# Mutating a minibinder against a family 19 glycoside hydrolase

The target was a glycoside hydrolase family 19 protein from Alphaproteobacteria, possibly a single domain of a larger chain. Its binding site combined a helical face, made of hydrophobic and basic side chains, with neighbouring loops rich in polar groups.

Target sequence: MNRTAFYALVRAAVGGLVASQVAGFEAILNEAERRHTKLDSLAYILATPWHETGYTMQPIAERGGPSYCAKYDSGNLAKMLGNTAPGDGYRFRGRGYVQLTGRRNYWLASTKIGVDLIKNPDQAMNLEIATRVLFEGMEAGWFTGKSLNAYLDHVDEGDQEDLREFVSARRIINGTDKALKIGQHALVFEAALKAAGYAA

Starting binder, 75 residues: MTKKENLIKIFEELIKDEEDYDEEKKEMLEKQVKALKENNDEKAVDILVDYYIEKGLPSQYYIDLVEKFDEIEED

The two are predicted to dock like this:
């Protein structure tokens, strides 16, 4: 696809991009082209990390040191996350485009992508690995059991209908928190992909 | 409104959000609310936790919801 046309529309909507943001976009766009990802799916895949990384478009670690993350070491949160030892909360803190969190989730992701994230949890911030987790997770419904195809029909039905679909797609990653804002980001990226001549 | 009553309201809103979208999730949430109303808070949180363990990687939103149960549990 035409990268110049894509970035022209993105910059017009978001006010500018720095080199690290472009690197994040390029990793996702290259993966989408390799996977032949449908345009509406790619628009939503771009919008998710755009929101979740606070617009850095980099596979960041959650903020907070060992004291903040100690909440993940006991009780219901430790049970949910599969954290079994003091310090697991910090060791397996949220990382990447989707904020992979917890010992069990690092293990599950490791088994799905073939990279030992238990031994090397910082690898969840590697750009290529984080991009694979994002695509495979959203396509296969790792996070909530809901996948891209549950909400996106790959038919351009105009901005209002596409927005409704994108709002519903928030359930792939989360409940409905920030669903409208992320859906509006997805509309921006959808327009940019169309202008760039993106073909699945 | 007590912390428990507020948590029940949050889950009742989530049940409405899942109407016509995800019957399995809606049924899980209904069982959870029933347990909360019966003052079986441990069962209510176990229902939520076990559901998301079975489904795979939990989202941050549901991690935050589990954290709210800690705010209503007794010492």
């Amino acid at each position: 696809m035409n990268r110049t046309a894509f970035y022209a529309l993105v910059r017009a909507a978001v006010g500018g991009l720095v080199a690290s943001q472009v690197a994040g976009f390029e990793a996702i766009l290259n993966e989408a082209e390799r996977r032949h990802t449908k345009l509406d799916s790619l628009a939503y895949i771009l919008a998710t990390p755009w929101h979740e990384t606070g617009y850095t478009m980099q596979p960041i670690a959650e903020r907070g040191g060992p004291s903040y993350c100690a909440k993940y070491d006991s009780g219901n949160l430790a049970k949910m996350l599969g954290n079994t030892a003091p310090g697991d909360g910090y060791r397996f803190r949220g990382r990447g485009y989707v904020q992979l969190t917890g010992r069990r989730n690092y293990w599950l992701a490791s088994t799905k992508i073939g990279v030992d994230l238990i031994k090397n949890p910082d690898q969840a911030m590697n750009l290529e690995i984080a991009t694979r987790v994002l695509f495979e997770g959203m396509e296969a419904g790792w996070f909530t059991g809901k996948s891209l195809n549950a909400y996106l029909d790959h038919v351009d039905e105009g901005d209002q209908e596409d927005l409704r679909e994108f709002v519903s797609a928030r359930r792939i990653i989360n409940g409905t928190d920030k669903a409208l804002k992320i859906g509006q980001h997805a509309l921006v990226f959808e327009a940019a992909l169309k202008a760039a001549g993106y073909a699945a | 409104m007590t912390k428990k009553e507020n948590l029940i309201k949050i889950f009742e809103e989530l049940i409405k959000d899942e109407e016509d979208y995800d019957e399995e999730k809606k049924e899980m949430l209904e069982k959870q609310v029933k347990a909360l109303k019966e003052n079986n808070d441990e069962k209510a949180v176990d229902i939520l936790v076990d559901y998301y363990i079975e489904k795979g990687l939990p989202s941050q939103y549901y991690i935050d919801l589990v954290e709210k149960f800690d705010e209503i549990e007794e010492d």

All structures and outcomes here came from computational prediction, so real binding may differ.

In the starting model, helices 3 and 4 of the binder lay against the target's N76, L77, K79 and M80. The loop connecting them, binder residues 57 to 59, reached the target's N105, W142, F143 and N174. Acidic binder side chains paired with the target's K71, K79, K146 and R171. Each mutant was compared with the parent sequence, meaning the best design up to that point.

## L57M

L57M was predicted to be beneficial. In the binder's connecting loop, leucine had packed against the target's L100, N105, L108, W142 and F143, with a main-chain hydrogen bond to W142. Methionine gave up L100, kept the rest, reached A109 and K112, and added a main-chain bond to F143. Its longer, unbranched side chain probably followed the pocket more easily.

Nearby, the backbones of binder I53 and K55 gained hydrogen bonds to the target's R104 and G145, and binder Y62 settled against target N174. Some packing by binder D22 and P58 was lost. This mutant became the parent sequence.

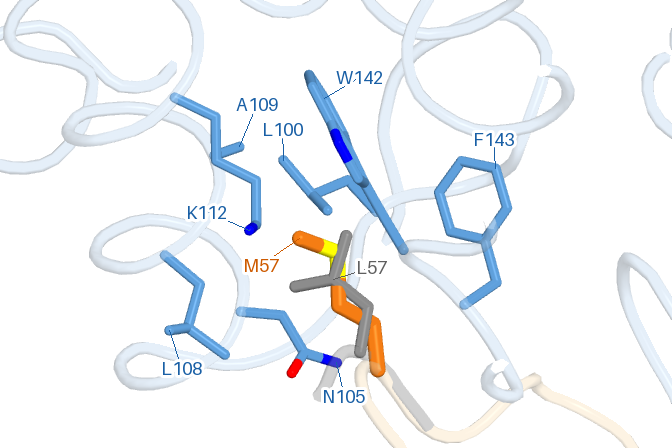
L57M, with the old side chain in gray, the new one in orange, and target residues L100, N105, L108, A109, K112, W142 and F143 in blue. Here and below, any dashes link polar atoms that lie close in one sampled model; the discussion ignores those that don't recur across predictions.

## S59I

The prediction for S59I was deleterious. The serine, in the same binder loop, had hydrogen-bonded to the target's N174. Isoleucine could not make that bond and leaned on the target's I173 instead. The hydrophobic contact apparently did not repay the loss of a small polar partner for the asparagine, and S59 stayed.

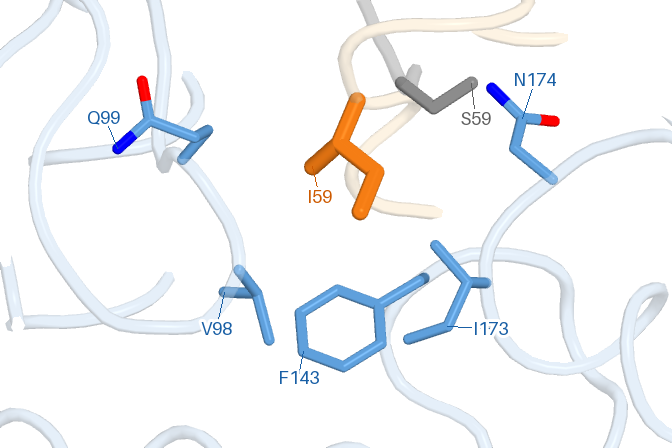
S59I beside target residues V98, Q99, F143, I173 and N174.

## Y62Q

Y62Q was predicted to be strongly beneficial. The tyrosine, on binder helix 4, had rested on the target's N174 and G175 and hydrogen-bonded to the G175 backbone. Glutamine only grazed the target's M80, T144, I173 and N174, and binder I53 also lost its packing against target R104.

The contacts did not explain the gain. One possibility is that the bulky ring had crowded this target loop, and that a slimmer side chain let the whole binder sit more comfortably. The mutation was kept, making L57M+Y62Q the parent sequence.

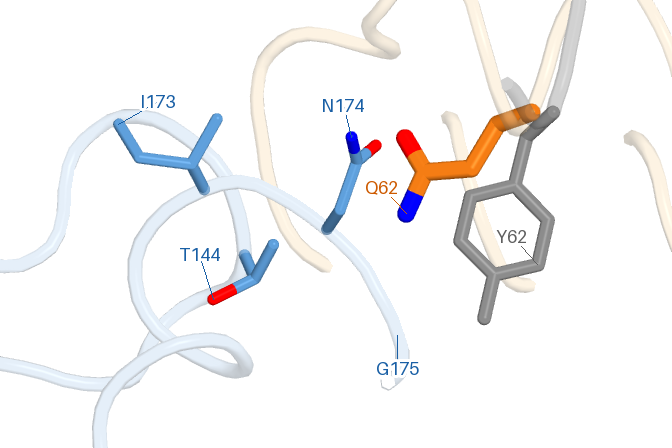
Y62Q with target residues T144, I173, N174 and G175.

## E18P

Proline in place of E18 was predicted to be deleterious. The glutamate, on binder helix 1, had packed against the target's R171 and formed a salt bridge with it, whereas proline made no lasting contact. Binder D17 took over the salt bridge but lost its backbone bond to R171 and its hold on target T176. Binder K25 also came close to R171, putting like charges together.

Losing the acid probably mattered, and proline, which lacks an amide hydrogen, may also have disturbed the helix. The mutation was dropped.

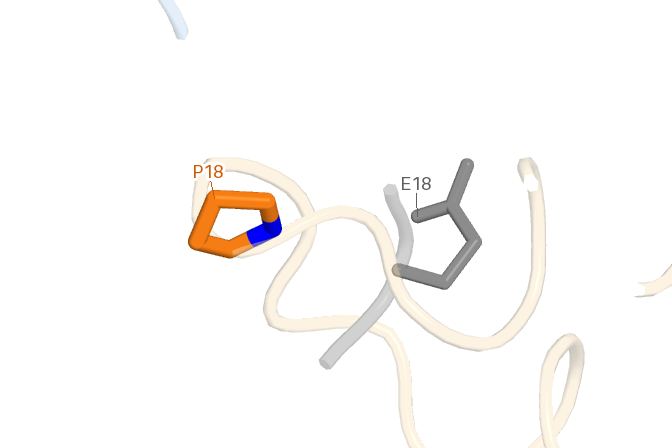
E18P, with the old binder laid onto the new pose and no target residue near enough to be drawn.

## V49M

V49M came out neutral in the prediction. From binder helix 3, valine had packed on the target's K79 and M80. Methionine kept both and extended to N76, while binder I53 regained its packing on target R104. In exchange, binder D50 lost its salt bridge to K79 and binder V66 lost touch with N76. The patch seemed to accept a longer nonpolar side chain, with gains and losses roughly cancelling. The parent sequence kept valine.

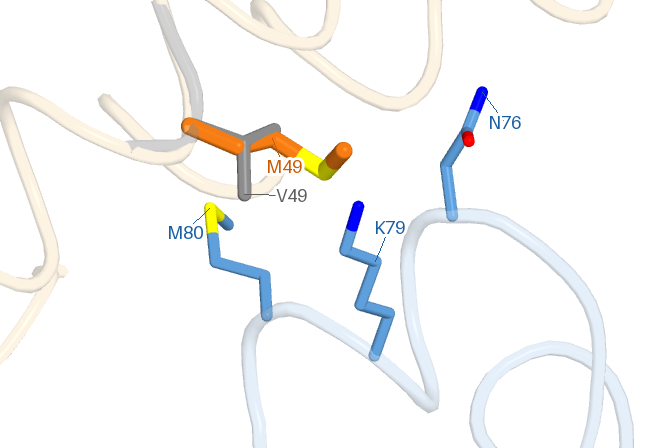
V49M against target residues N76, K79 and M80.

## S59P

S59P was predicted to have a deleterious effect. Proline packed against the target's I173 and N174, but the hydrogen bond from the binder's serine to N174 was gone. Isoleucine had made a similar trade with the same result, which suggested that the hydroxyl was worth more in this loop than added nonpolar surface. Serine was retained.

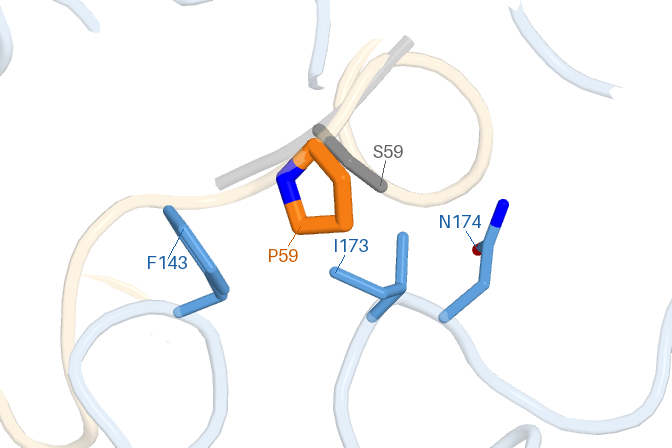
S59P near target residues F143, I173 and N174.

## Q60K

For Q60K, the predicted effect was neutral. The glutamine, on binder helix 4, had only brushed the target's E62 and Y72. Lysine ended up near the target's K71, a like charge, with no evident penalty. Both lysines could probably turn their tips toward solvent at this edge of the interface. The mutation was not adopted.

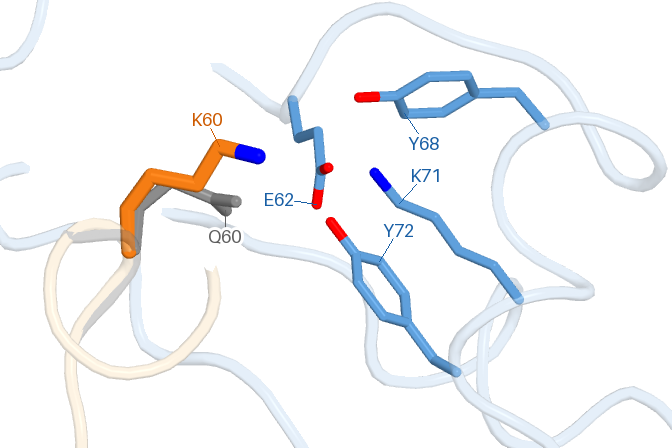
Q60K with the target's E62, Y68, K71 and Y72.

## V45L

Lengthening V45 to leucine was predicted to be deleterious. Both side chains packed on the target's N76 from binder helix 3, so the contacts offered no clear explanation. Leucine may simply have been too large for the spot, having found no new partner for its extra bulk. The parent sequence was unchanged.

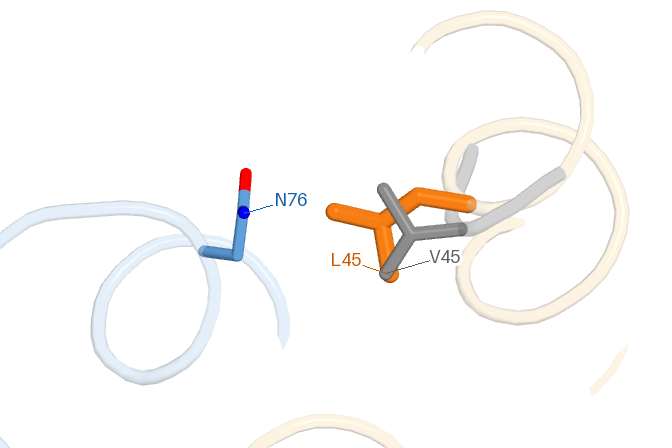
V45L next to target residue N76.

## D17E

D17E was predicted to be neutral. On binder helix 1, the aspartate had hydrogen-bonded to the target's R171 through its backbone, and had both bonded to and packed against target T176. Glutamate preserved the hydrogen bonds and lost only the packing. Either length of acid seemed able to serve here, and D17 remained.

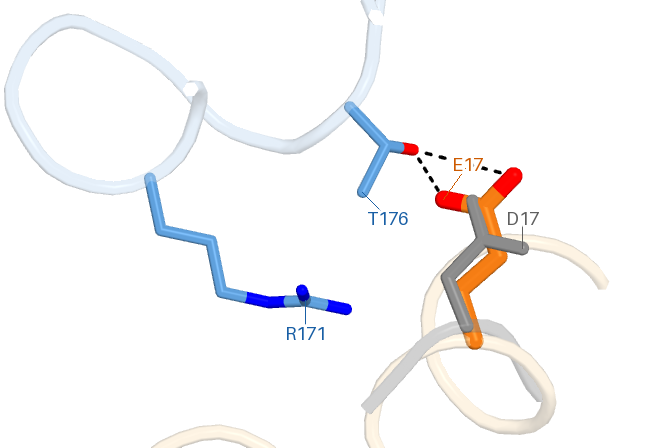
D17E with target residues R171 and T176.

## M57F

The model predicted M57F to be strongly deleterious. Phenylalanine kept the binder's main-chain bonds to the target's W142 and F143 and much of the packing, but it touched L100 in place of K112, as leucine had. Next door, the backbone of binder P58 lost its hydrogen bond to target N105. The rigid ring probably fitted the pocket only by displacing the loop, so hydrophobicity alone did not seem sufficient. Methionine was kept.

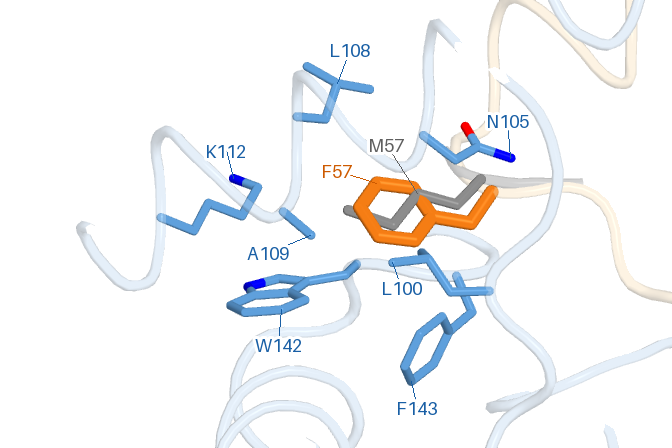
M57F among target residues L100, N105, L108, A109, K112, W142 and F143.

## P58A

P58A was also predicted to be deleterious. Alanine still packed on the target's M80, as the binder's proline had, but the backbone hydrogen bond to target N105 disappeared. Because proline restricts the main chain, it may have held the loop in the shape that this bond required. The mutant was set aside.

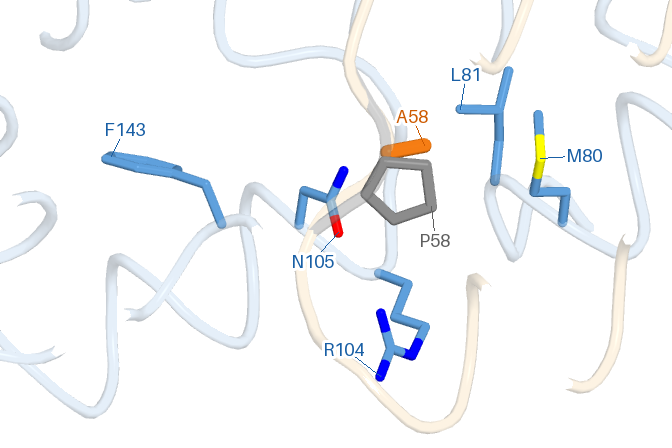
P58A with target residues M80, L81, R104, N105 and F143.

## V49E

A glutamate at binder position 49 was predicted to be strongly deleterious. Valine had sat on the target's K79 and M80, but this mutant could not be placed on the target with confidence, so its contacts could not be interpreted. The nearby lysine might seem to invite an acid, but it was already paired with binder D46 and D50. Another carboxylate would plausibly have been crowded by those charges and partly buried against M80. V49E was discarded.

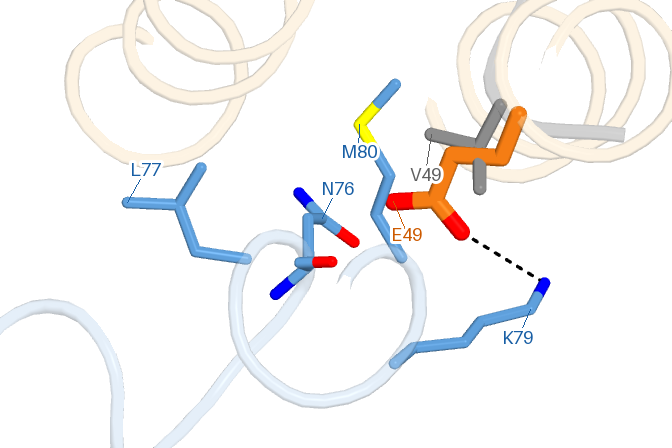
V49E and target residues N76, L77, K79 and M80.

## M57Y

M57Y was predicted to be strongly deleterious. Like phenylalanine, tyrosine contacted the target's L100 and missed K112. Its hydroxyl found the backbone of target A109, but the main-chain bond to target F143 was lost, as were the backbone bonds from binder I53 to target R104 and from binder P58 to target N105. Both aromatic mutants thus pointed to a pocket where a ring compromises the surrounding backbone bonds. M57 stayed in the parent sequence.

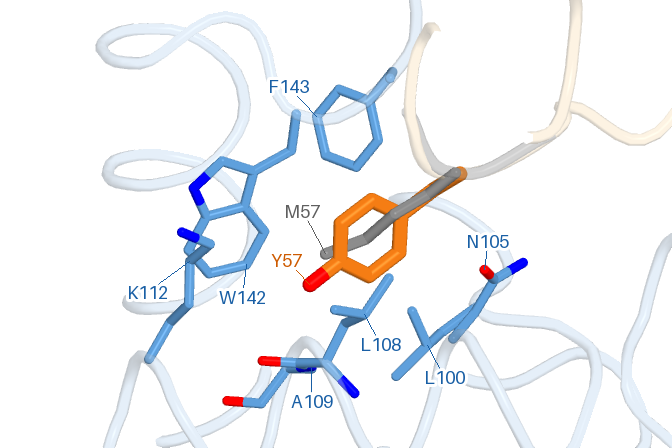
M57Y among target residues L100, N105, L108, A109, K112, W142 and F143.

## E18Q

Changing E18 to glutamine gave a strongly deleterious prediction. The amide, though close to glutamate in shape, could not form the salt bridge and made only glancing contact with the target's R171. Salt bridges from binder D22 to target K146 and from binder D46 to target K79 vanished too, while binder S59 gained packing on target I173.

Together with E18P, this suggested that the charge at position 18 helped to position the binder as a whole. Why glutamine fared worse than proline was unclear. Glutamate was retained.

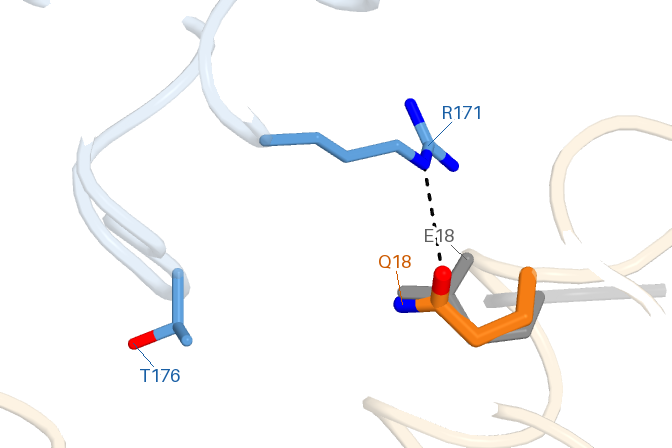
E18Q with target residues R171 and T176.

## V49Q

The effect of V49Q was predicted to be deleterious. Glutamine left the target's K79 and M80, where valine had packed, to lie on target N76 and hydrogen-bond to its backbone. Binder I53 regained target R104, but binder I63 lost M80. With methionine tolerated, glutamine worse and glutamate much worse, position 49 appeared to need a nonpolar side chain covering M80. The mutation was not carried forward.

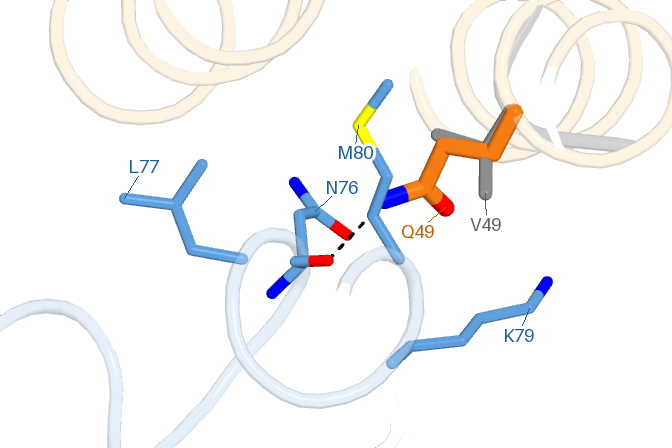
V49Q beside target residues N76, L77, K79 and M80.

## V66T

V66T was predicted to be deleterious. On binder helix 4, threonine touched the same target residues as valine, namely N76, L77 and M80, although binder I63 again lost its contact with M80. The two side chains have nearly the same shape, so the likely cost was putting a hydroxyl against a largely hydrophobic patch. Valine stayed.

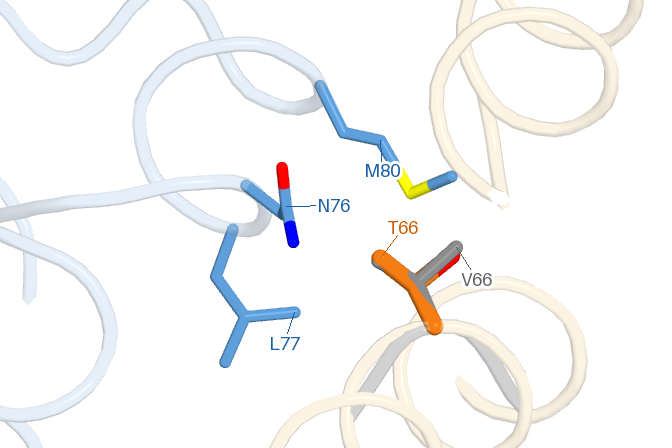
V66T against target residues N76, L77 and M80.

## L14H

The prediction for L14H was neutral. The leucine, on binder helix 1, had scarcely reached the target's T176, and histidine made no persistent contact. The position seemed to contribute little to the interface, and the parent sequence was left as it was.

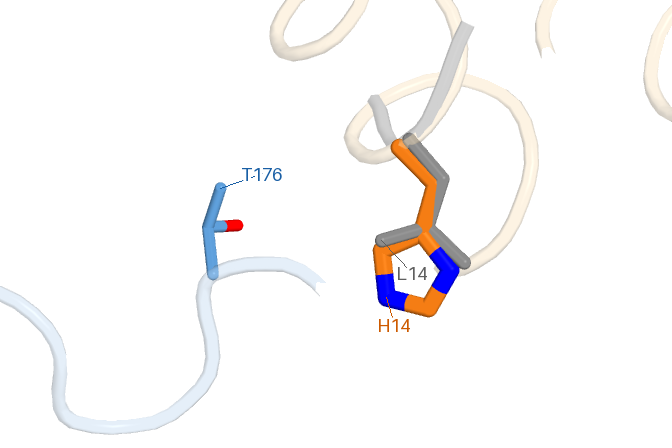
L14H near target residue T176.

## L57M+Y62Q

The best design overall carried L57M+Y62Q. It was predicted to be much better than the starting binder, and its interface was modelled with confidence.

Final sequence: MTKKENLIKIFEELIKDEEDYDEEKKEMLEKQVKALKENNDEKAVDILVDYYIEKGMPSQYQIDLVEKFDEIEED

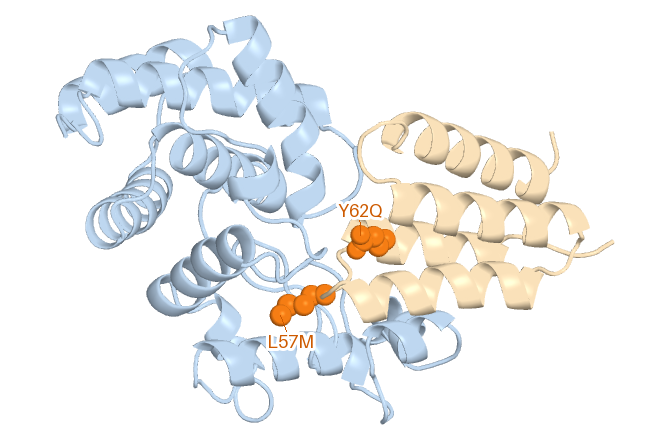
The final complex, with the target in pale blue, the binder in pale orange and the side chains that differ from the start as orange spheres.

## What this target wants from a binder

In the binder's connecting loop, the predictions favored flexible methionine at 57, lying in the pocket formed by the target's N105, L108, A109, K112, W142 and F143. Leucine did less well, and aromatic rings did much worse. They also favored proline at 58, whose backbone bonded to target N105, and serine at 59, whose bond to target N174 was not made up for by nonpolar packing.

Over the target's N76, L77 and M80, the predictions favored modest hydrophobic side chains, with valine at binder positions 45, 49 and 66. Methionine was tolerated at 49, but leucine at 45, threonine at 66, and glutamine or especially glutamate at 49 were disfavored. Binder Y52, I53 and I63 also packed on M80, though they were never mutated.

Among the charges, the clearest predicted preference was for glutamate at binder position 18, facing target R171. Binder D22, D46, D50 and E67 supplied further, untested salt bridges to the target's lysines, while positions 14, 17 and 60 each tolerated the substitution tried. At binder position 62, the predictions strongly favored a lightly touching glutamine over a well-packed tyrosine, so adding contacts was not in itself a route to better predicted binding.